# Antibody Fv designs against a GIY-YIG nuclease family protein

Target, a GIY-YIG nuclease family protein from a Betaproteobacteria bacterium: MAHLSTRALAARARAAKRWYVYLILCRRGAIYTGIARNVAVRYAQHVAGTGARYTHANPPSCLLVKFACLNQSEASRMEAAIKRLAASDKRKLVDKTGATVRKLLFG

Starting Fv, numbered sequentially along each chain: VH: QVQLQQPGTELVKPGASVKLSCKASGYTFTNSFMHWVKQRPGQGLEWIGHIDLSDGKTNYNEKFKRMATLTVDKSSSTAYMQLSSLTSEDSAVYYCARVSQFGGRKRSYWGQGTSVTVSS VL: EIQMTQTTSSLSASLGDRVTISCRASQDIIDDLNWYQQKPDGTVKLLIYYASKLQSGVPSRFSGSGSGTDYSLTISNLEQEDIATYFCQQDLLSGPTFGGGTKLEIK

A model of the two together, with the target as the first chain:
């Protein structure tokens, strides 16, 4: 990697602070929903069996989708709302944008 | 490879309606949405709305809610947009598009657009 | 709704030039910004997502930057095939909205 500009370093720092809600497809089609600041790191923990009890028992197959959240509070609200969806509706989230997912979840 | 087929042109008289088609083919997820976008000549893009291809549920941009109606024929993988009470201001290219965020990577697939001309 | 503004509607540049196209959002969109290219024949394709991530198959002379409300698309070493109109699009809230576009011409 070449030298990063001051603007690039600031952007990387902001990205590291950003919260996401994410969905993991697990064995047999189960879907796990979580929140994290670094989805890649959190996903790796799930794959290693150290992420959550549920994903230890139901190993991940792949990351389905993630959505950037305004803050941790919104990430928690989105997580709770997504968990109330039927499994078929959770799968549809891969075809939603951030601009449309909030409308589905919060009206 | 996802392909979206749209007819090239439609000529319509003022006050009439037109029904635009968007036929999807290729590999797709089991659940999917079709978006519709308007572009007037020399101008930007406006999102009209989208339809869930599996169950027909719609979501509209409020600006277009009174003149656009989205439907789907699931058996033929064809989405439709009916535009009502057309005026010359509705002359535009209308695109259908699909998006995906699978695995956190965004992908976007657009039809070639249908040019609608409203003239007497 | 979130308004996206591209103040430059038309831009002329020479082959080999570096050009920058600006886009401003009416509120913080936390890097959830896409850049689209529309060729003269009407073909539309996604170039950049999440402000800076390059779509597969897009030449590396394209890059995106910015954060918060201010974003830019940069094309280095301009080529003839880059004649197009470029749109930014927020993908965060209230249905997707697009900038007015910047038409790039070779002089």
């Amino acid at each position: 990697m070449a030298h990063l500009s001051t603007r690039a370093l600031a952007a990387r720092a902001r990205a590291a602070k950003r919260w996401y809600v994410y969905l993991i497809l697990c064995r047999r089609g189960a879907i796990y929903t979580g929140i994290a600041r670094n989805v890649a790191v959190r996903y790796a923990q799930h794959v290693a069996g150290t992420g959550a009890r549920y994903t230890h028992a139901n190993p991940p197959s792949c990351l389905l989708v993630k959505f950037a959240c305004l803050n941790q509070s919104e990430a928690s609200r989105m997580e709770a709302a997504i968990k109330r969806l039927a499994a078929s509706d959770k799968r549809k989230l891969v075809d939603k944008t951030g601009a449309t997912v909030r409308k589905l979840l919060f009206g | 490879q996802v392909q979206l087929q749209q007819p090239g042109t439609e000529l319509v008289k003022p006050g009439a309606s037109v029904k635009l088609s968007c036929k999807a083919s290729g590999y797709t997820f089991t659940n999917s949405f079709m978006h519709w976008v308007k572009q007037r000549p020399g101008q930007g893009l406006e999102w009209i709305g989208h339809i869930d291809l599996s169950d027909g549920k719609t979501n509209y941009n409020e600006k277009f809610k009174r003149m656009a109606t989205l439907t789907v024929d699931k058996s033929s993988s064809t989405a439709y947009m009916q535009l009502s009470s057309l005026t010359s201001e509705d002359s535009a290219v209308y695109y259908c598009a699909r998006v995906s965020q699978f695995g956190g990577r965004k992908r976007s697939y657009w039809g070639q657009g249908t040019s609608v001309t409203v003239s007497s | 709704e979130i308004q996206m503004t591209q103040t430059t509607s038309s831009l002329s540049a020479s082959l080999g030039d570096r050009v920058t196209i600006s886009c401003r959002a009416s509120q913080d969109i936390i890097d959830d910004l896409n850049w689209y290219q529309q060729k003269p024949d009407g073909t539309v394709k996604l170039l950049i997502y999440y402000a800076s991530k390059l779509q597969s198959g897009v030449p590396s002379r394209f890059s995106g930057s910015g954060s918060g409300t201010d974003y830019s698309l940069t094309i280095s070493n301009l080529e003839q095939e880059d004649i197009a109109t470029y749109f930014c699009q927020q993908d965060l809230l209230s249905g997707p909205t697009f900038g007015g576009g910047t038409k790039l011409e070779i002089k």

All structures and effects reported here come from computed predictions of the interface, not from measurement.

## CDR-H2 and the CDR1 loops

Heavy-chain N59Y replaces a CDR-H2 asparagine that packs on target K103. Modelled in complex, the variant appears to bind more strongly and becomes the working design. The tyrosine packs on target L104, while light-chain Y50 gains target Y20 and K66 and light-chain L92 gains target A68. The larger ring may help seat both chains.

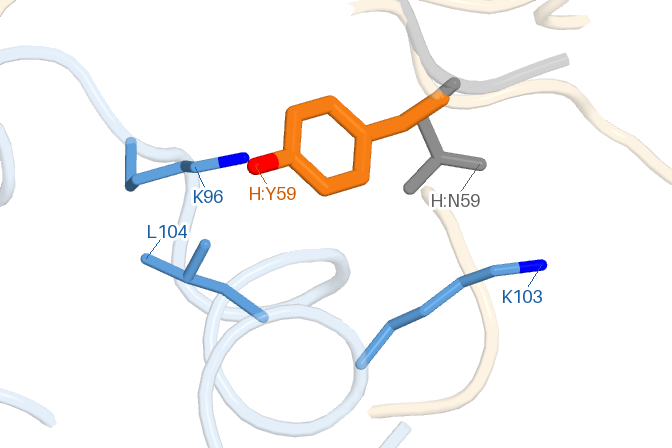
Heavy-chain N59Y near target K96, K103 and L104, with the old side chain gray, the new one orange and target residues blue. These views use one predicted model apiece and draw its polar contacts as dashes; some don't hold up in repeat predictions, and the text doesn't count them.

Heavy-chain S100F + light-chain I30Q changes a serine grazing target V94 and D95 and an isoleucine resting on target R18, A68 and C69. Predicted binding favors the working design. The Fv shifts pose, with Q30 on target K103 and L104 and F100 making no lasting contact. Added bulk or lost hydrophobic packing could be responsible.

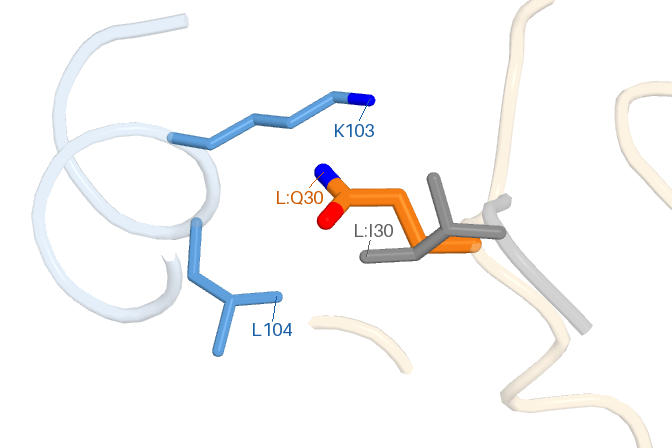
Light-chain I30Q near target K103 and L104, with the old binder overlaid on the new pose.

Heavy-chain S32E + R98Y alters two neighbors of target D95: the serine hydrogen-bonds to it and the arginine brushes it. The pair sharply impairs predicted binding. The pose changes, and neither new residue holds a contact. Adding negative charge and removing positive charge beside an aspartate is plausibly unfavorable.

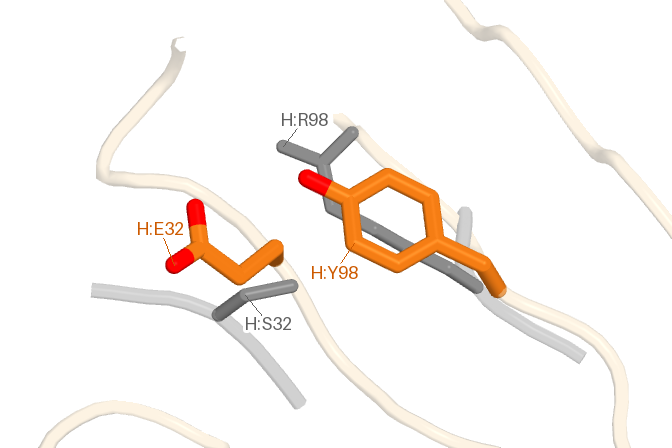
Heavy-chain S32E + R98Y, with the old binder overlaid on the new pose and no target residue close enough to draw.

## CDR-H3 and CDR-H2

Heavy-chain F102R replaces a CDR-H3 ring lying on target C62 and L64. The modelled variant looks a much weaker binder. Arginine only skims those residues and target V94, and the light-chain contacts gained with N59Y disappear. In this background, nothing seems to compensate for the lost aromatic packing.

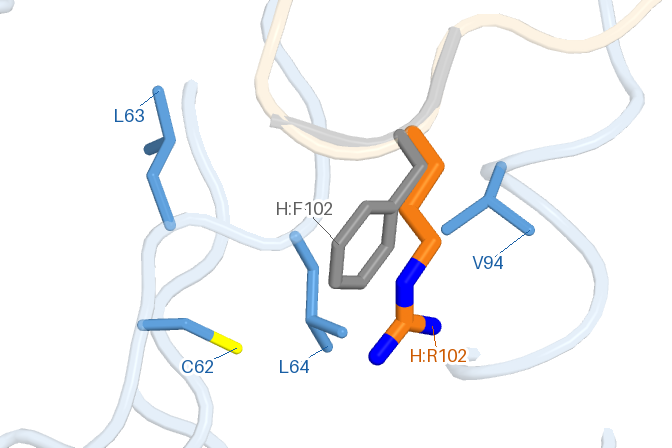
Heavy-chain F102R beside target C62, L63, L64 and V94.

Heavy-chain S54P + D55N changes a hydrogen bond donor or acceptor and a salt-bridging acid, both engaging target K92. The working design has a large advantage in predicted binding. The variant finds no reliable pose, perhaps because it loses both the hydroxyl and the charge that hold this lysine.

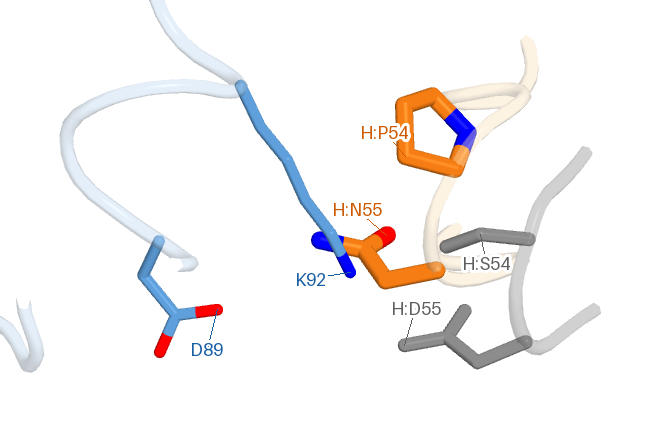
Heavy-chain S54P + D55N overlaid on the earlier pose, near target D89 and K92.

Heavy-chain H50Q replaces a histidine that hydrogen-bonds to target K96 and packs on K96 and T100. The swap lowers predicted binding. Glutamine packs on and hydrogen-bonds to target T100 but leaves K96, while heavy-chain F33 loses target K92 and light-chain Y50 loses target Y20 and K66. The flat ring may fit this spot better.

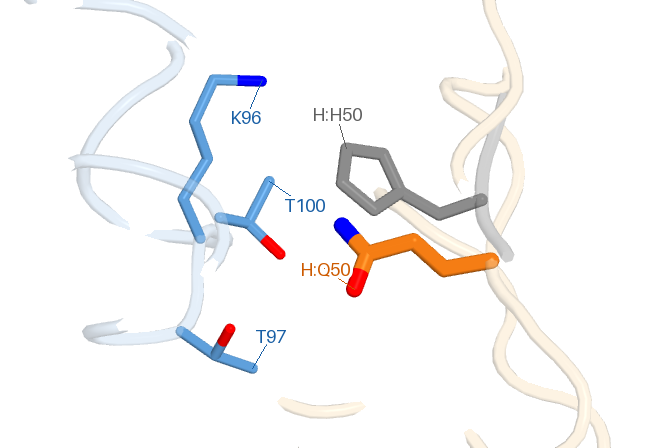
Heavy-chain H50Q beside target K96, T97 and T100.

## CDR-H3 along the target strand

Heavy-chain G103T changes a glycine whose backbone hydrogen-bonds to the backbone of target L63 and L64. The variant is modelled as a far weaker binder. No dependable pose emerges, suggesting that this close approach leaves no room for a branched side chain, or needs glycine's flexibility.

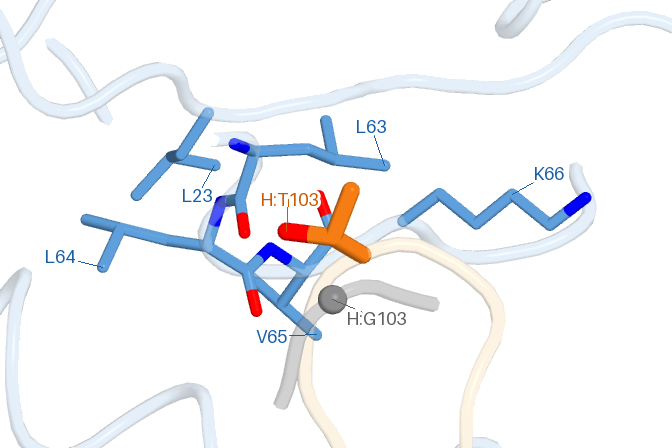
Heavy-chain G103T overlaid on the earlier pose, near target L23 and L63 to K66.

Heavy-chain F102W + light-chain D28R alters the ring on target C62 and L64 and an aspartate without a lasting contact. Predicted binding strongly favors the working design. The variant cannot be placed with confidence. Tryptophan may be too large, or arginine may be repelled by target R18.

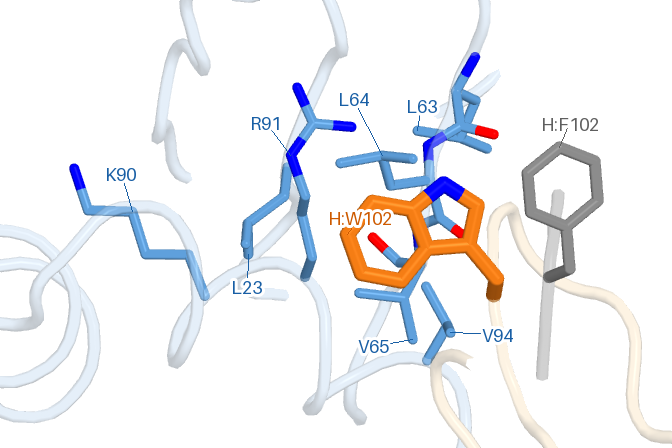
Heavy-chain F102W overlaid on the earlier pose, near target L63, L64, V65 and V94.

Heavy-chain G104L + light-chain D32E changes a glycine skimming target L63 to K66 and an aspartate against target A68. The pair greatly reduces predicted binding. Leucine packs on target L63, V65 and K66, and glutamate stays on A68. However, heavy-chain G103 loses its bond to target L63, and light-chain Y50 and L92 lose packing, so the extra bulk may push the partners apart.

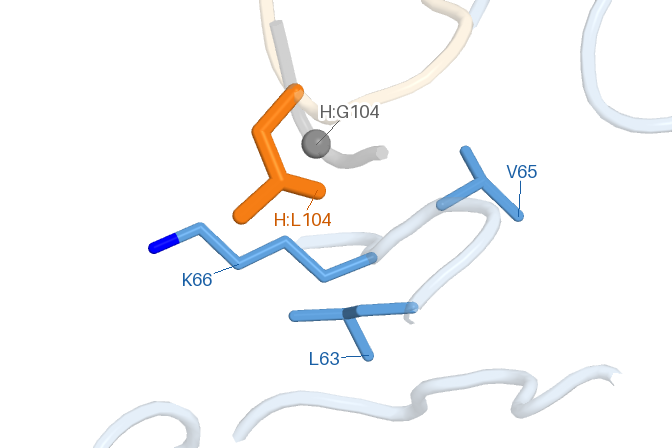
Heavy-chain G104L beside target L63, V65 and K66.

## Light-chain loops and heavy-chain partners

Heavy-chain F102R + light-chain L92Q again replaces the ring on target C62 and L64, along with a CDR-L3 leucine that packs on target A68 and L70 and makes a backbone bond to target R102. The modelled variant appears stronger and becomes the working design. Q92 keeps that bond, packs on target G98 and hydrogen-bonds to the G98 and A99 backbone; heavy-chain R102 makes only glancing contacts. Because F102R alone fares badly, the gain likely depends on L92Q anchoring the start of this target helix, either by itself or together with the arginine.

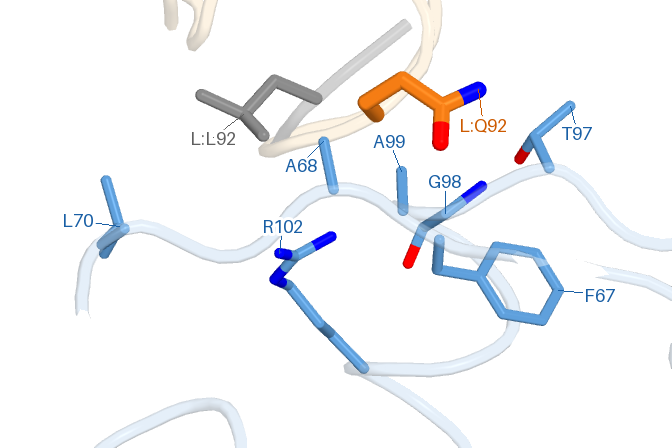
Light-chain L92Q near target A68, L70, G98, A99 and R102.

Heavy-chain Y59R + light-chain S94K changes residues that now only brush target K103 and A99, respectively. Predicted binding is a tie, and the working design stays. R59 packs on target K103, while K94 remains marginal. Added packing may offset like-charge repulsion.

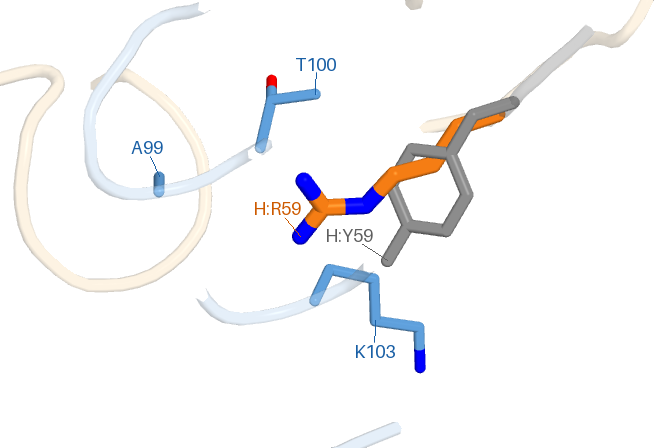
Heavy-chain Y59R beside target A99, T100 and K103.

Light-chain D31Q replaces a CDR-L1 aspartate that packs on target R18 and forms a salt bridge with it. The swap markedly weakens predicted binding. Glutamine still hydrogen-bonds to R18, but light-chain Q92 loses its bond to target G98. A neutral amide seems a poor substitute for the charge pair.

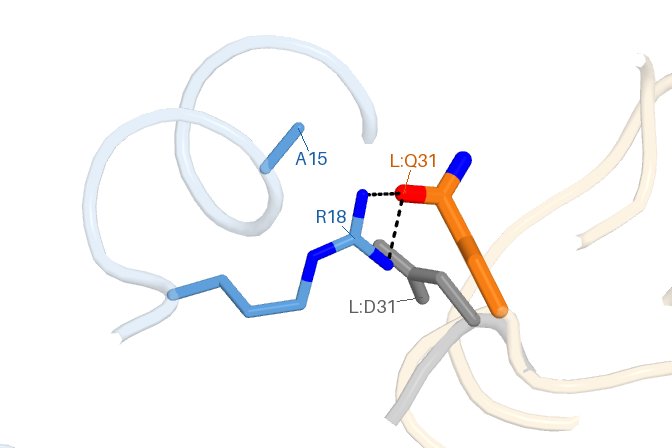
Light-chain D31Q near target A15 and R18.

Heavy-chain F33D + light-chain I30G changes a ring on target D95 and K96 and an isoleucine on target A68 and L70. The modelled variant seems a weaker binder. D33 stays against D95 and forms a salt bridge with K96, but G30 merely grazes target R18, and light-chain L93 leaves target R102. New charge pairing apparently cannot replace the hydrophobic packing.

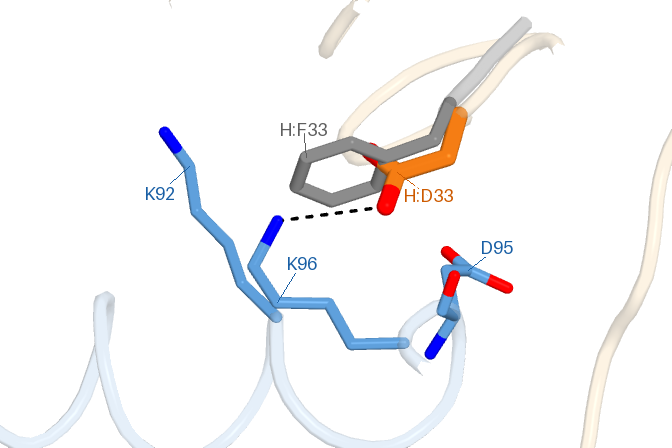
Heavy-chain F33D beside target K92, D95 and K96.

## The CDR2 loops and CDR-H3

Heavy-chain H50T + D52M alters the histidine on target T100 and an aspartate salt-bridged to target K92. The working design is far ahead in predicted binding. Threonine holds no contact, and methionine packs on target K96 instead. Losing the ring, the salt bridge or both probably explains the drop.

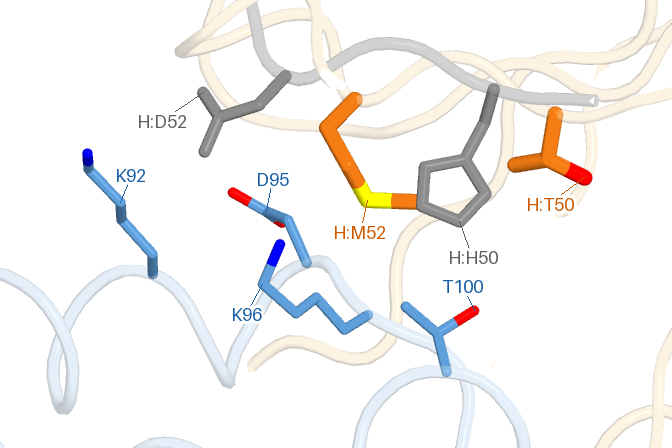
Heavy-chain H50T + D52M near target K92, D95, K96 and T100.

Heavy-chain Y59F + G104A changes the tyrosine brushing target K103 and the glycine skimming target L63 to K66. The pair improves predicted binding and is carried forward. F59 packs on target K103, A104 packs on target K66, and heavy-chain Q101 gains a bond to the target K96 backbone. A methyl group may fit where leucine seemed to crowd, though neither swap is tested alone.

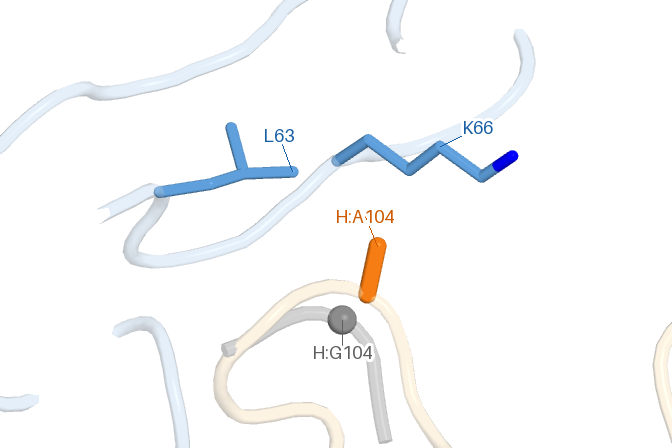
Heavy-chain G104A beside target L63 and K66.

Heavy-chain R102K + light-chain Y50R changes an arginine now resting on target V94 and a CDR-L2 tyrosine on target K66. The modelled variant appears much weaker. It has no trustworthy pose, so contacts offer no explanation, although arginine facing K66 could be repulsive.

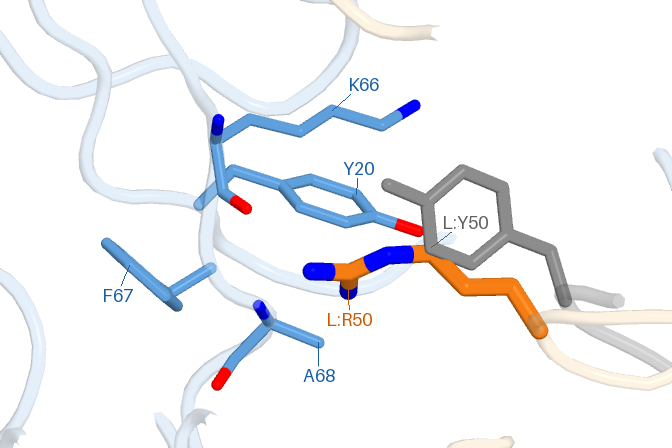
Light-chain Y50R overlaid on the earlier pose, near target Y20, K66, F67 and A68.

## The assembled interface

The best design carries heavy-chain N59F + F102R + G104A and light-chain L92Q. Its interface is confidently modelled, and it is predicted to bind far better than the start.

Final Fv: VH: QVQLQQPGTELVKPGASVKLSCKASGYTFTNSFMHWVKQRPGQGLEWIGHIDLSDGKTFYNEKFKRMATLTVDKSSSTAYMQLSSLTSEDSAVYYCARVSQRGARKRSYWGQGTSVTVSS VL: EIQMTQTTSSLSASLGDRVTISCRASQDIIDDLNWYQQKPDGTVKLLIYYASKLQSGVPSRFSGSGSGTDYSLTISNLEQEDIATYFCQQDQLSGPTFGGGTKLEIK

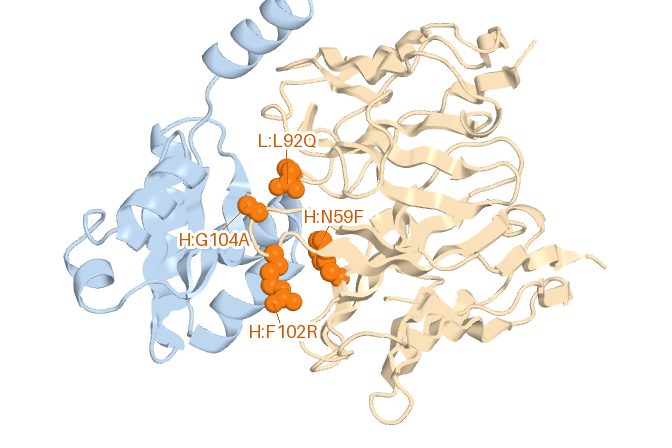
The final complex, with the target pale blue, the binder pale orange and side chains that differ from the start as orange spheres.

The predictions favor complementary charges: light-chain D31 against target R18, heavy-chain D52 and D55 with the S54 hydroxyl around target K92, and heavy-chain R98 beside target D95. They favor rings at heavy-chain 33, 50 and 59, over target K96, T100 and K103, and at light-chain 50, over target K66. Light-chain I30 supplies hydrophobic packing on target A68 and L70. Much of this evidence comes from paired swaps, so individual contributions remain uncertain.

Backbone bonds carry the rest. Along the target strand, the predictions favor glycine at heavy-chain 103 and a small residue such as alanine at 104. At target G98 and A99, they favor a polar glutamine at light-chain 92, and heavy-chain R102 fares well only alongside it. They disfavor neutralizing the salt-bridging acids, removing the hydrophobic contacts of the CDR1 loops and crowding CDR-H3 against the strand.